Researcher: The target is the UPF0250 protein MESMUL_06280 from Sutterellaceae: MASSDSEKLLKFPSLFPIKVVGVAREGFTSEIHACVLDLVPDFDPESLENRLSSKGNYQSVTVRVIAQSQEHLDQIYLALNKIDGVKFIL

The starting nanobody, numbered sequentially rather than by an antibody scheme, is: QVQLQESGGGSVQPGGSLTLSCAASGYTSSIAIMGWFRQAPGKENEGVAAIISVASFITYADSVKGRFTISRDNAKDTVYLRMNSLKPEDTAIYYCASLVYDSSVAEHILYWGQGTQVTVSS

Co-folded model of the target and the binder:
């Protein structure tokens, strides 16, 4: 508690809507899904949202994950960032 | 109520510089991510730069790498976008976005600012 700045900013476990934006391509959504399942075995695939940009050049995939800890959330973000074509994660 | 206030927009000549700021307020919970998006007339909404406080990494759009720098003042929950070597194609409304925890639904909610105009023209 002492070092916590105890109005500590992130709560765990909790649901995080992670938005992954990247270059649209075949397999983009499925690679994200596989990555999340590896780190969040109880991930609900029906919560996944997928949208194409108006010109189809970019794809936004939102995954809603229950992260158990700061370390768990960090692992998810880092893994998603390594997927080919990912440009931003929010 | 959560509010994101962008500032620092304006008009500059090509090659000029601007620094945008986005200050978050009105929240009682954590902020996980802050980033910048932009929308030019007739173009797609485009991610520009993001800083992920929980993972301590930064991403940029290819079109701005080497010219734009995102930074965050964690004590103030403020993110900055320093834009150098501005080009006419950087003309857009720039929006701040932030992910903030809402305890009433036990979820993090994405919030957007109102936008600030950046115009680069000779």
């Amino acid at each position: 508690m002492a070092s916590s700045d105890s109005e500590k900013l992130l709560k765990f476990p909790s649901l995080f809507p992670i938005k992954v934006v990247g270059v649209a391509r075949e397999g983009f959504t499925s690679e994200i899904h596989a990555c999340v399942l590896d780190l969040v075995p109880d991930f609900d695939p029906e919560s996944l949202e997928n949208r194409l940009s108006s010109k189809g050049n970019y794809q936004s995939v939102t995954v809603r994950v229950i992260a158990q800890s700061q370390e768990h959330l960090d692992q998810i973000y880092l893994a998603l960032n390594k997927i080919d074509g990912v440009k931003f994660i929010l | 109520q959560v509010q994101l206030q962008e500032s620092g927009g304006g008009s500059v000549q090509p090659g000029g510089s601007l620094t945008l700021s986005c200050a978050a307020s009105g929240y009682t919970s954590s902020i996980a991510i802050m980033g910048w998006f932009r929308q030019a007339p007739g173009k797609e909404n485009e991610g520009v730069a993001a800083i992920i406080s929980v993972a301590s990494f930064i991403t940029y759009a290819d079109s701005v790498k080497g010219r734009f720098t995102i930074s965050r003042d964690n004590a103030k929950d403020t993110v900055y976008l320093r834009m150098n070597s501005l080009k006419p194609e950087d003309t857009a409304i720039y929006y701040c976005a932030s992910l903030v925890y809402d305890s009433s639904v036990a979820e993090h909610i994405l919030y957007w600012g109102q936008g600030t105009q950046v115009t680069v023209s000779s």

Modeller: All structures and effects on binding here are inferred from computed predictions, not measured.

Researcher: Is the predicted effect of S56R + Y101L on affinity positive, negative, or null?

Modeller: Essentially null, so the starting nanobody remains the working design. The substitutions lie in CDR2 and CDR3, but neither version settles into a reliable position on the target, leaving no contacts to compare.

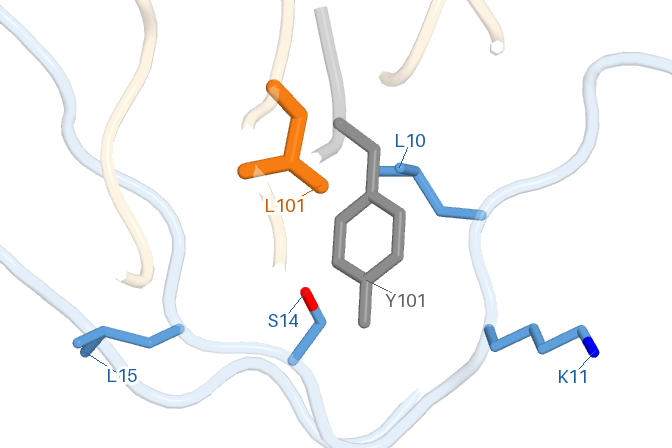
Y101L near target Leu10 and Leu15, with the old side chain gray, the new one orange and target residues blue. Throughout, dashed lines are the polar contacts of just the one model drawn; the discussion ignores those that don't recur across predictions.

Researcher: Tell me if S30A + A97P compromises predicted binding.

Modeller: No, it is about unchanged, and neither substitution is kept. Ala30 in CDR1 lies against target Lys8, Leu9 and Leu10, with a backbone-to-backbone hydrogen bond to Leu9, while Pro97 in CDR3 finds no consistent partner. These contacts bring no evident benefit.

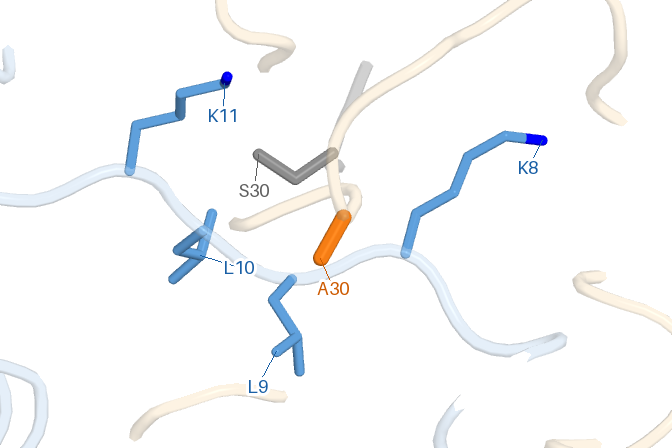
S30A beside target Lys8, Leu9 and Leu10.

Researcher: Does F57T + H108V bring about stronger predicted binding than the working design's?

Modeller: No, it weakens. Aromatic rings in CDR2 and CDR3 give way to small branched side chains, which offer less surface to bury. With the placement uncertain before and after, though, no contact explains the loss.

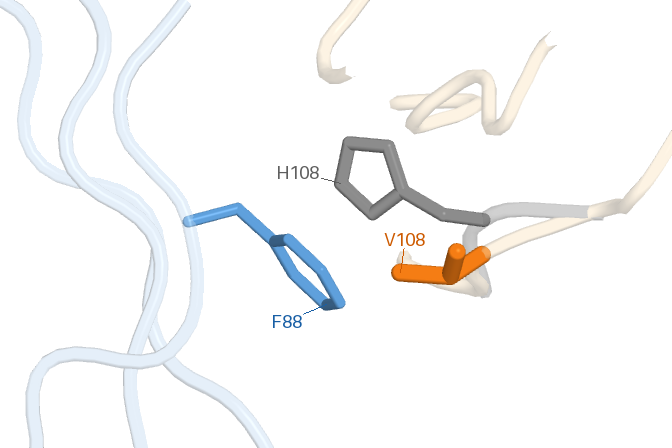
H108V near target Phe88, with the old binder laid onto the new pose.

Researcher: Is the expected effect of V54A + F57Y positive, negative, or null?

Modeller: Roughly null. One CDR2 side chain shrinks and the other gains a hydroxyl, but the nanobody still has no dependable binding position. The working design stays.

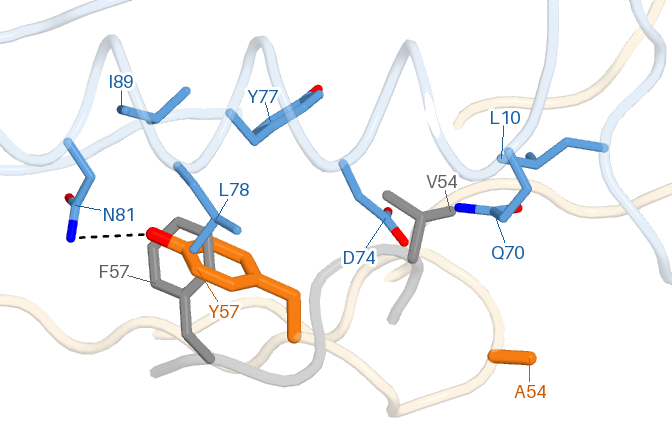
V54A + F57Y near target Leu10, Tyr77 and Leu78.

Researcher: Tell me if I31V + L110H compromises binding in the prediction.

Modeller: It doesn't; it strengthens it, and this becomes the working design. The nanobody now has a defined position, with His110 in CDR3 resting on target Pro17 and Leu90. Val31 in CDR1 makes no lasting contact. A ring lying against these nonpolar residues is a plausible reason, though the two substitutions arrive together.

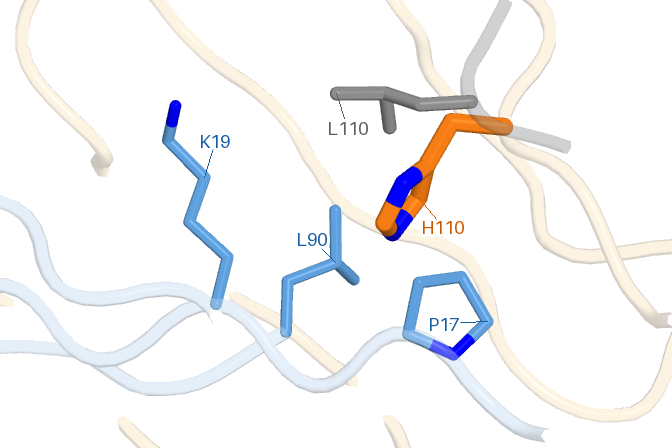
L110H beside target Pro17, Lys19 and Leu90.

Researcher: Does S53F + S56R bring about stronger modelled binding?

Modeller: Yes, and both are carried forward. Neither CDR2 serine engaged the target steadily, nor does Phe53, but the long, positive Arg56 forms a salt bridge with Asp74 on a target helix. The nanobody shifts: its Val54 reaches target Leu10, its Ile33 leaves Tyr77, and its Glu44 moves its packing from Ser53 and Ser54 to Lys55 in a target loop. Arg56 brought no gain when paired with Y101L earlier, so its value may depend on an established binding position.

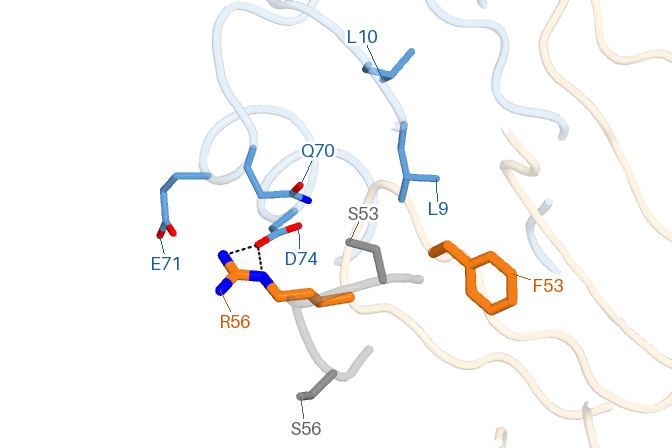
S53F + S56R near target Gln70, Glu71 and Asp74.

Researcher: Is the predicted effect of R56M + H108F positive, negative, or null?

Modeller: Strongly negative. Uncharged Met56 only grazes target Asp74, so the salt bridge is gone. In CDR3, Phe108 spreads onto target Leu10 and Leu15 as well as Phe16 and Pro17, but lacks histidine's hydrogen bond to the Pro17 backbone. The nanobody moves, and its Tyr101 loses its hold on that same strand. Extra nonpolar contact apparently cannot make up for these losses.

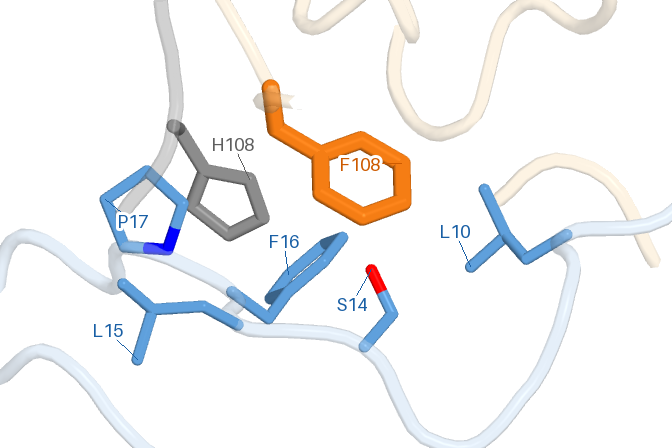
H108F by target Leu10, Leu15, Phe16 and Pro17, with the old binder laid onto the new pose.

Researcher: Tell me if F53L + A106G compromises expected binding.

Modeller: Yes, it does. Ala106 in CDR3 sat against target Leu15 and hydrogen-bonded through its backbone to Arg64; glycine merely brushes Pro17 and Arg64. Leu53 just reaches target Gln70, where phenylalanine had no steady partner. Removing alanine's methyl group and loosening the loop seems the likelier cause.

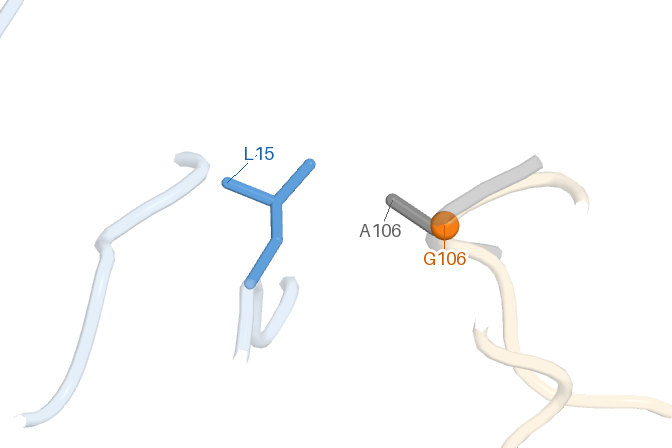
A106G beside target Leu15.

Researcher: Does I52P + V54I bring about stronger predicted binding?

Modeller: No, it weakens greatly, and the defined position is lost. In CDR2, Ile52 contacted target Tyr77 and Leu90, while Val54 nestled among Leu10, Phe16 and Leu73, with a backbone hydrogen bond to Gln70. Proline could distort the loop, or the larger isoleucine could crowd its site.

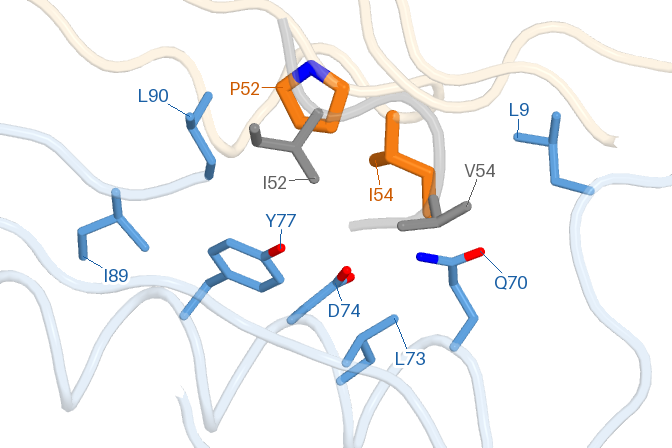
I52P + V54I near target Leu73, Tyr77 and Leu90, with the variant laid onto the earlier pose.

Researcher: Is the computed effect of I33M + Y101M on affinity positive, negative, or null?

Modeller: Negative, by a wide margin. Met33 in CDR1 keeps isoleucine's contact with target Leu90. Met101 stays on target Phe16 and Pro17, but loses tyrosine's contact with Leu10 and hydrogen bond to the Leu15 backbone. Binder Phe57 also parts from target Ile89. Flexible methionines may hold these surfaces less firmly.

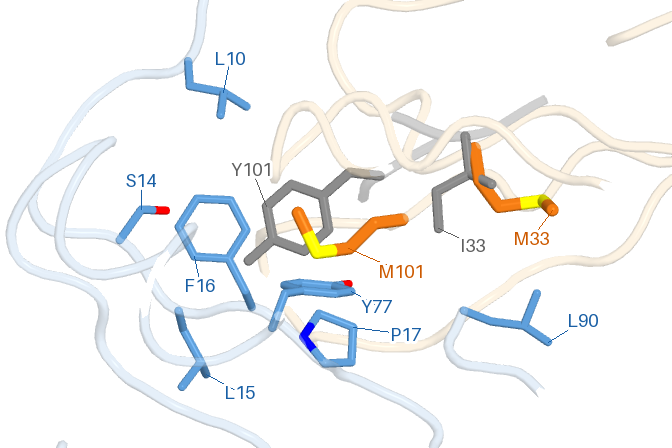
I33M + Y101M near target Phe16, Pro17 and Leu90.

Researcher: Tell me if R56Y + E107R compromises predicted binding.

Modeller: Yes, severely, and no reliable placement remains. Arg56 paired with target Asp74, and Glu107 in CDR3 with target Arg64. Tyrosine removes the charge from the first pair, and arginine would put like charges together at the second. Either could be responsible.

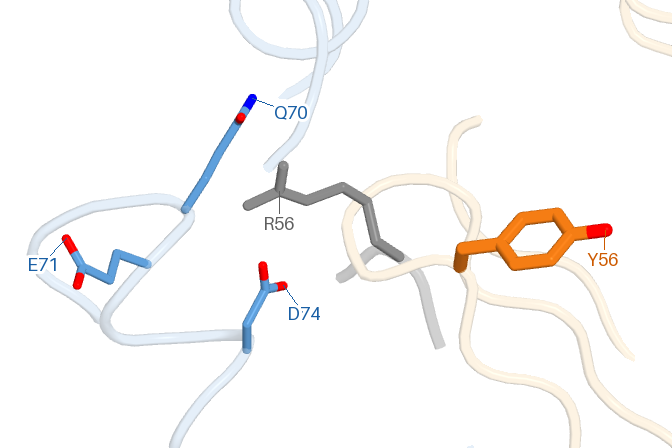
R56Y near target Gln70, Glu71 and Asp74.

Researcher: Does V31I + Y101L bring about stronger predicted binding than the working design's?

Modeller: Yes, and it becomes the working design. Position 31 returns to isoleucine, still only skimming target Leu9. Leu101 keeps target Phe16 and Pro17 while giving up Leu10 and the hydrogen bond to Leu15. Binder Arg56, Leu99 and Ala106 gain packing on target Gln70, Leu90 and Arg64 respectively, though binder Glu44 loses hydrogen bonds to the target loop. Tyrosine's hydrogen bond is thus dispensable. Methionine had the same partners as leucine, so the earlier loss may reflect its shape or the accompanying I33M.

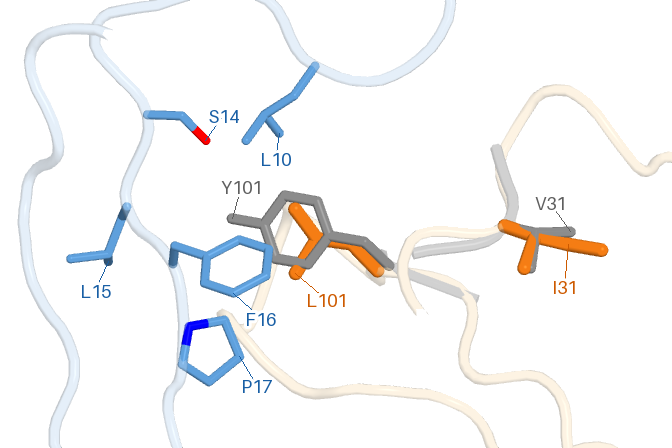
V31I + Y101L, with target Leu10, Leu15, Phe16 and Pro17.

Researcher: Is the expected effect of F57L + A106G positive, negative, or null?

Modeller: Heavily negative. Phe57 in CDR2 covered target Tyr77, Leu78 and Asn81 on the helix, plus Ile89 on a strand; leucine holds none of them steadily. Gly106 loses the hydrogen bond to target Arg64 and scarcely meets Leu15. Binder Ala32, Ala55 and Leu99 lose packing too, suggesting a general loosening.

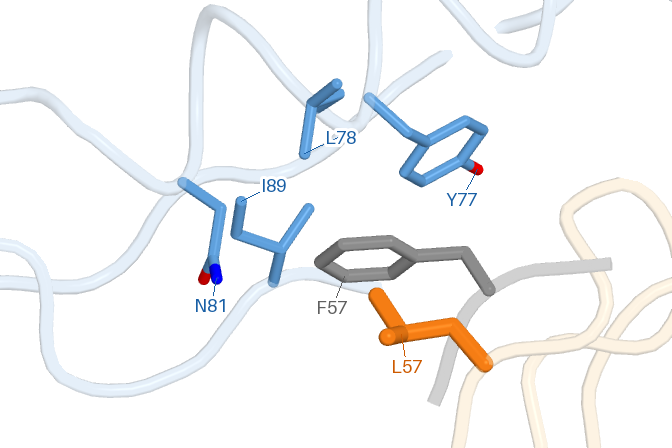
F57L by target Tyr77, Leu78, Asn81 and Ile89.

Researcher: Tell me if F57N + A106G compromises modelled binding.

Modeller: Yes, though less than the leucine version. Asn57 retains only target Tyr77, and Gly106 keeps its backbone hydrogen bond to Arg64 but not its packing. Both designs share the glycine, so asparagine appears better tolerated than leucine at 57. Being nonpolar is apparently not enough; a broad, flat ring may suit this site best.

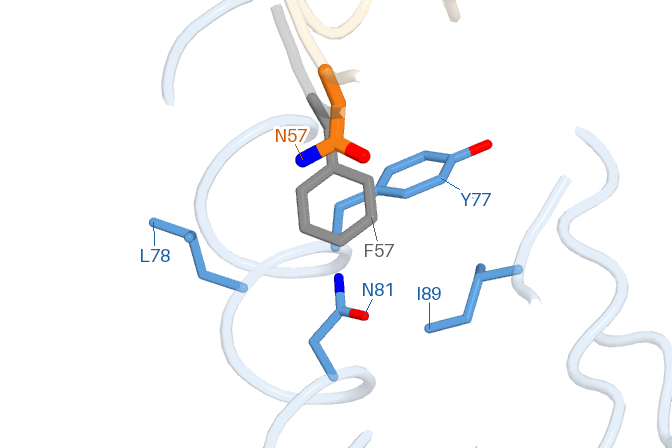
F57N by target Tyr77, Leu78, Asn81 and Ile89.

Researcher: Does A32V + L99F bring about stronger predicted binding?

Modeller: Yes, and both join the working design. Val32 in CDR1 still meets target Phe16, and Phe99 in CDR3 still meets Leu90. The larger nonpolar side chains may fill the space more fully, though the contacts alone don't explain the gain. It comes even though binder Val54 loses its hydrogen bond to target Gln70 and binder His108 leaves Phe16.

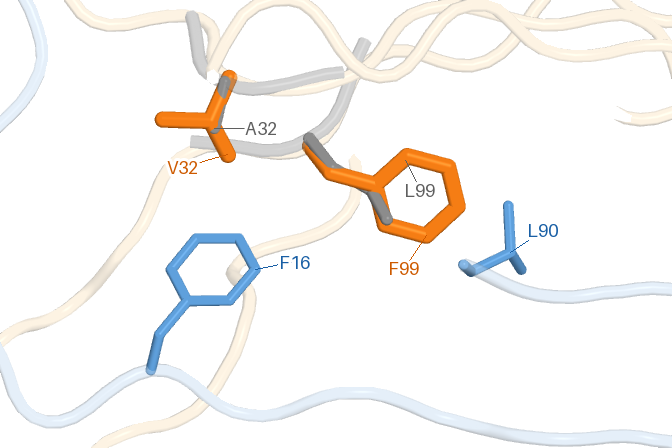
A32V + L99F beside target Phe16 and Leu90.

Researcher: Is the predicted effect of S29I + V54F positive, negative, or null?

Modeller: Sharply negative. Val54 fitted among target Leu9, Leu10, Phe16 and Leu73. Phe54 regains the backbone hydrogen bond to Gln70 but loses Leu9 and Leu73, suggesting that the ring seats poorly. In CDR1, Ile29 gives up serine's marginal contact with target Leu9.

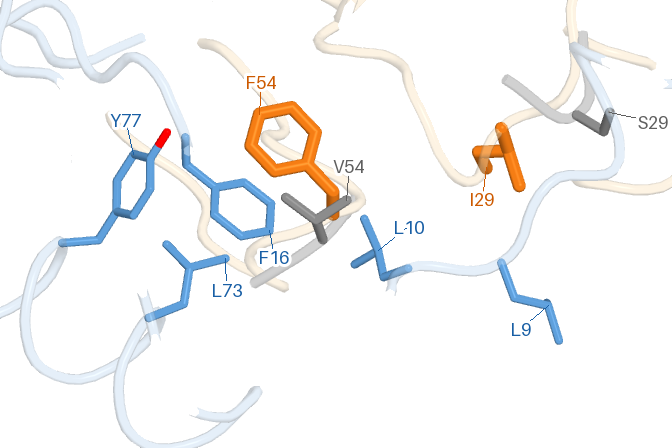
S29I + V54F, with target Leu9, Leu10, Phe16 and Leu73.

Researcher: Tell me if V54Y + T59F compromises expected binding.

Modeller: Yes, greatly. Tyr54 loses target Leu9 but adds Tyr77 and hydrogen bonds to Gln70 and the Pro17 backbone. Phe59 in CDR2 keeps threonine's contact with target Phe88 and adds Lys87. Meanwhile binder Val32 leaves target Phe16, binder Phe57 leaves Ile89, and framework Asp62 loses its salt bridge to Lys87. The bulky rings seem to gain contacts at their neighbours' expense.

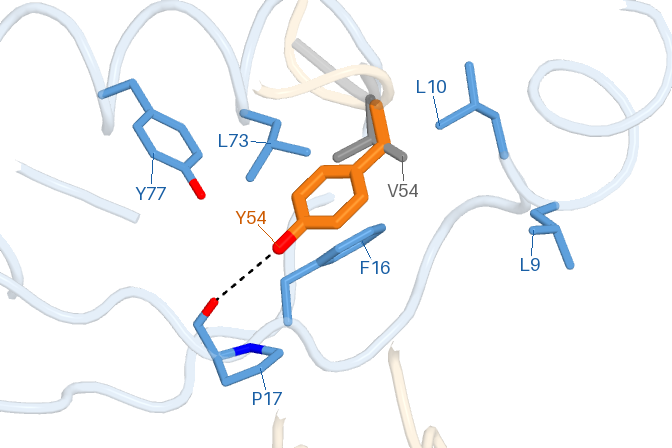
V54Y among target Leu10, Phe16, Pro17, Leu73 and Tyr77.

Researcher: Does F99K + H108E bring about stronger computed binding?

Modeller: No, it is far weaker. Lys99 trades packing on target Leu90 for a hydrogen bond to the Pro17 backbone, and Glu108 leaves Pro17 to graze target Lys19 and Thr62. Binder Glu107 loses its salt bridge to Arg64, and framework Phe37 separates from target Phe88. Charges probably suit this nonpolar surface poorly, since burying them means shedding water.

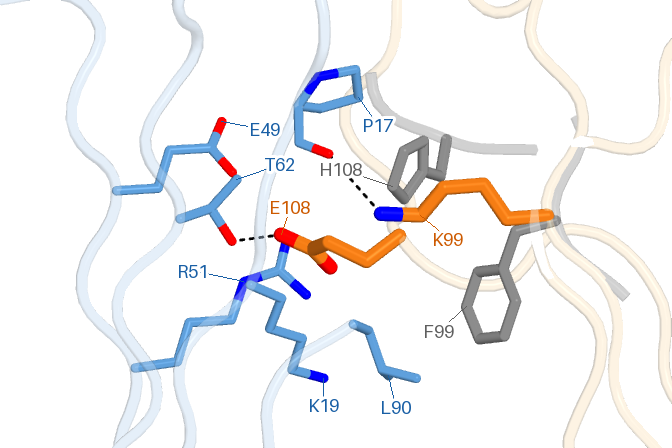
F99K + H108E near target Pro17, Lys19, Thr62 and Leu90, with the old binder laid onto the new pose.

Researcher: Is the predicted effect of A106Y + H108Y positive, negative, or null?

Modeller: Negative. Tyr106 keeps target Leu15 and the backbone hydrogen bond to Arg64, but no longer packs against Arg64. Tyr108 stays on target Pro17 and adds a hydrogen bond to its backbone, while binder Val54 slips off Leu9. These modest changes don't clearly explain the loss.

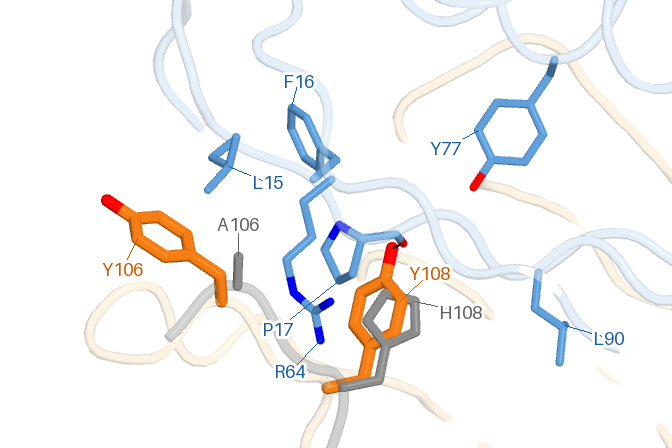
A106Y + H108Y near target Leu15, Pro17 and Arg64.

Researcher: Which design comes out best overall?

Modeller: The one carrying A32V + S53F + S56R + L99F + Y101L + L110H, with a confidently modelled interface and far stronger predicted binding than the start: QVQLQESGGGSVQPGGSLTLSCAASGYTSSIVIMGWFRQAPGKENEGVAAIIFVARFITYADSVKGRFTISRDNAKDTVYLRMNSLKPEDTAIYYCASFVLDSSVAEHIHYWGQGTQVTVSS

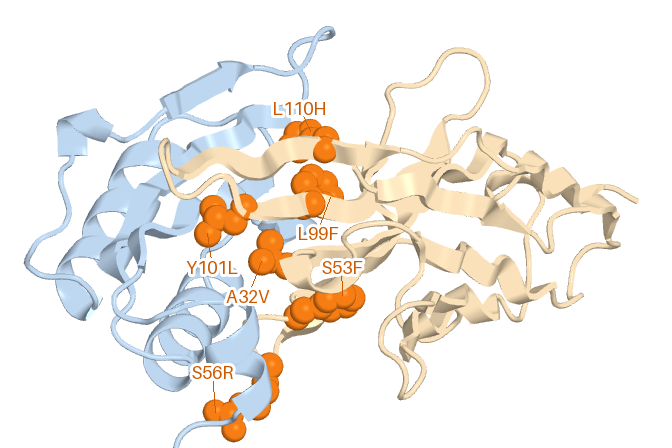
The final complex, with the target pale blue, the binder pale orange and side chains that differ from the start as orange spheres.

Researcher: What does this target want from a binder?

Modeller: The predictions favor nonpolar side chains of fitting size, backed by complementary charges. In CDR2, that means compact Val54 among target Leu9, Leu10, Phe16 and Leu73, Ile52 on Tyr77 and Leu90, and aromatic Phe57 across Tyr77, Leu78, Asn81 and Ile89. Binder Ile33, Phe37 and Phe99 also cover target Leu90, while binder Val32, Leu101, Ala106 and His108 line the target strand from Leu15 to Pro17. Binder Arg56, Asp62 and Glu107 pair with target Asp74, Lys87 and Arg64 respectively. Binder Phe53 and His110 are carried along without a steady final contact.

The predictions disfavor enlarging binder position 54, proline at 52, losing the ring at 57, glycine at 106, charges at 99 and 108, and breaking the salt bridges. Because substitutions come in pairs, each of these preferences is an inference.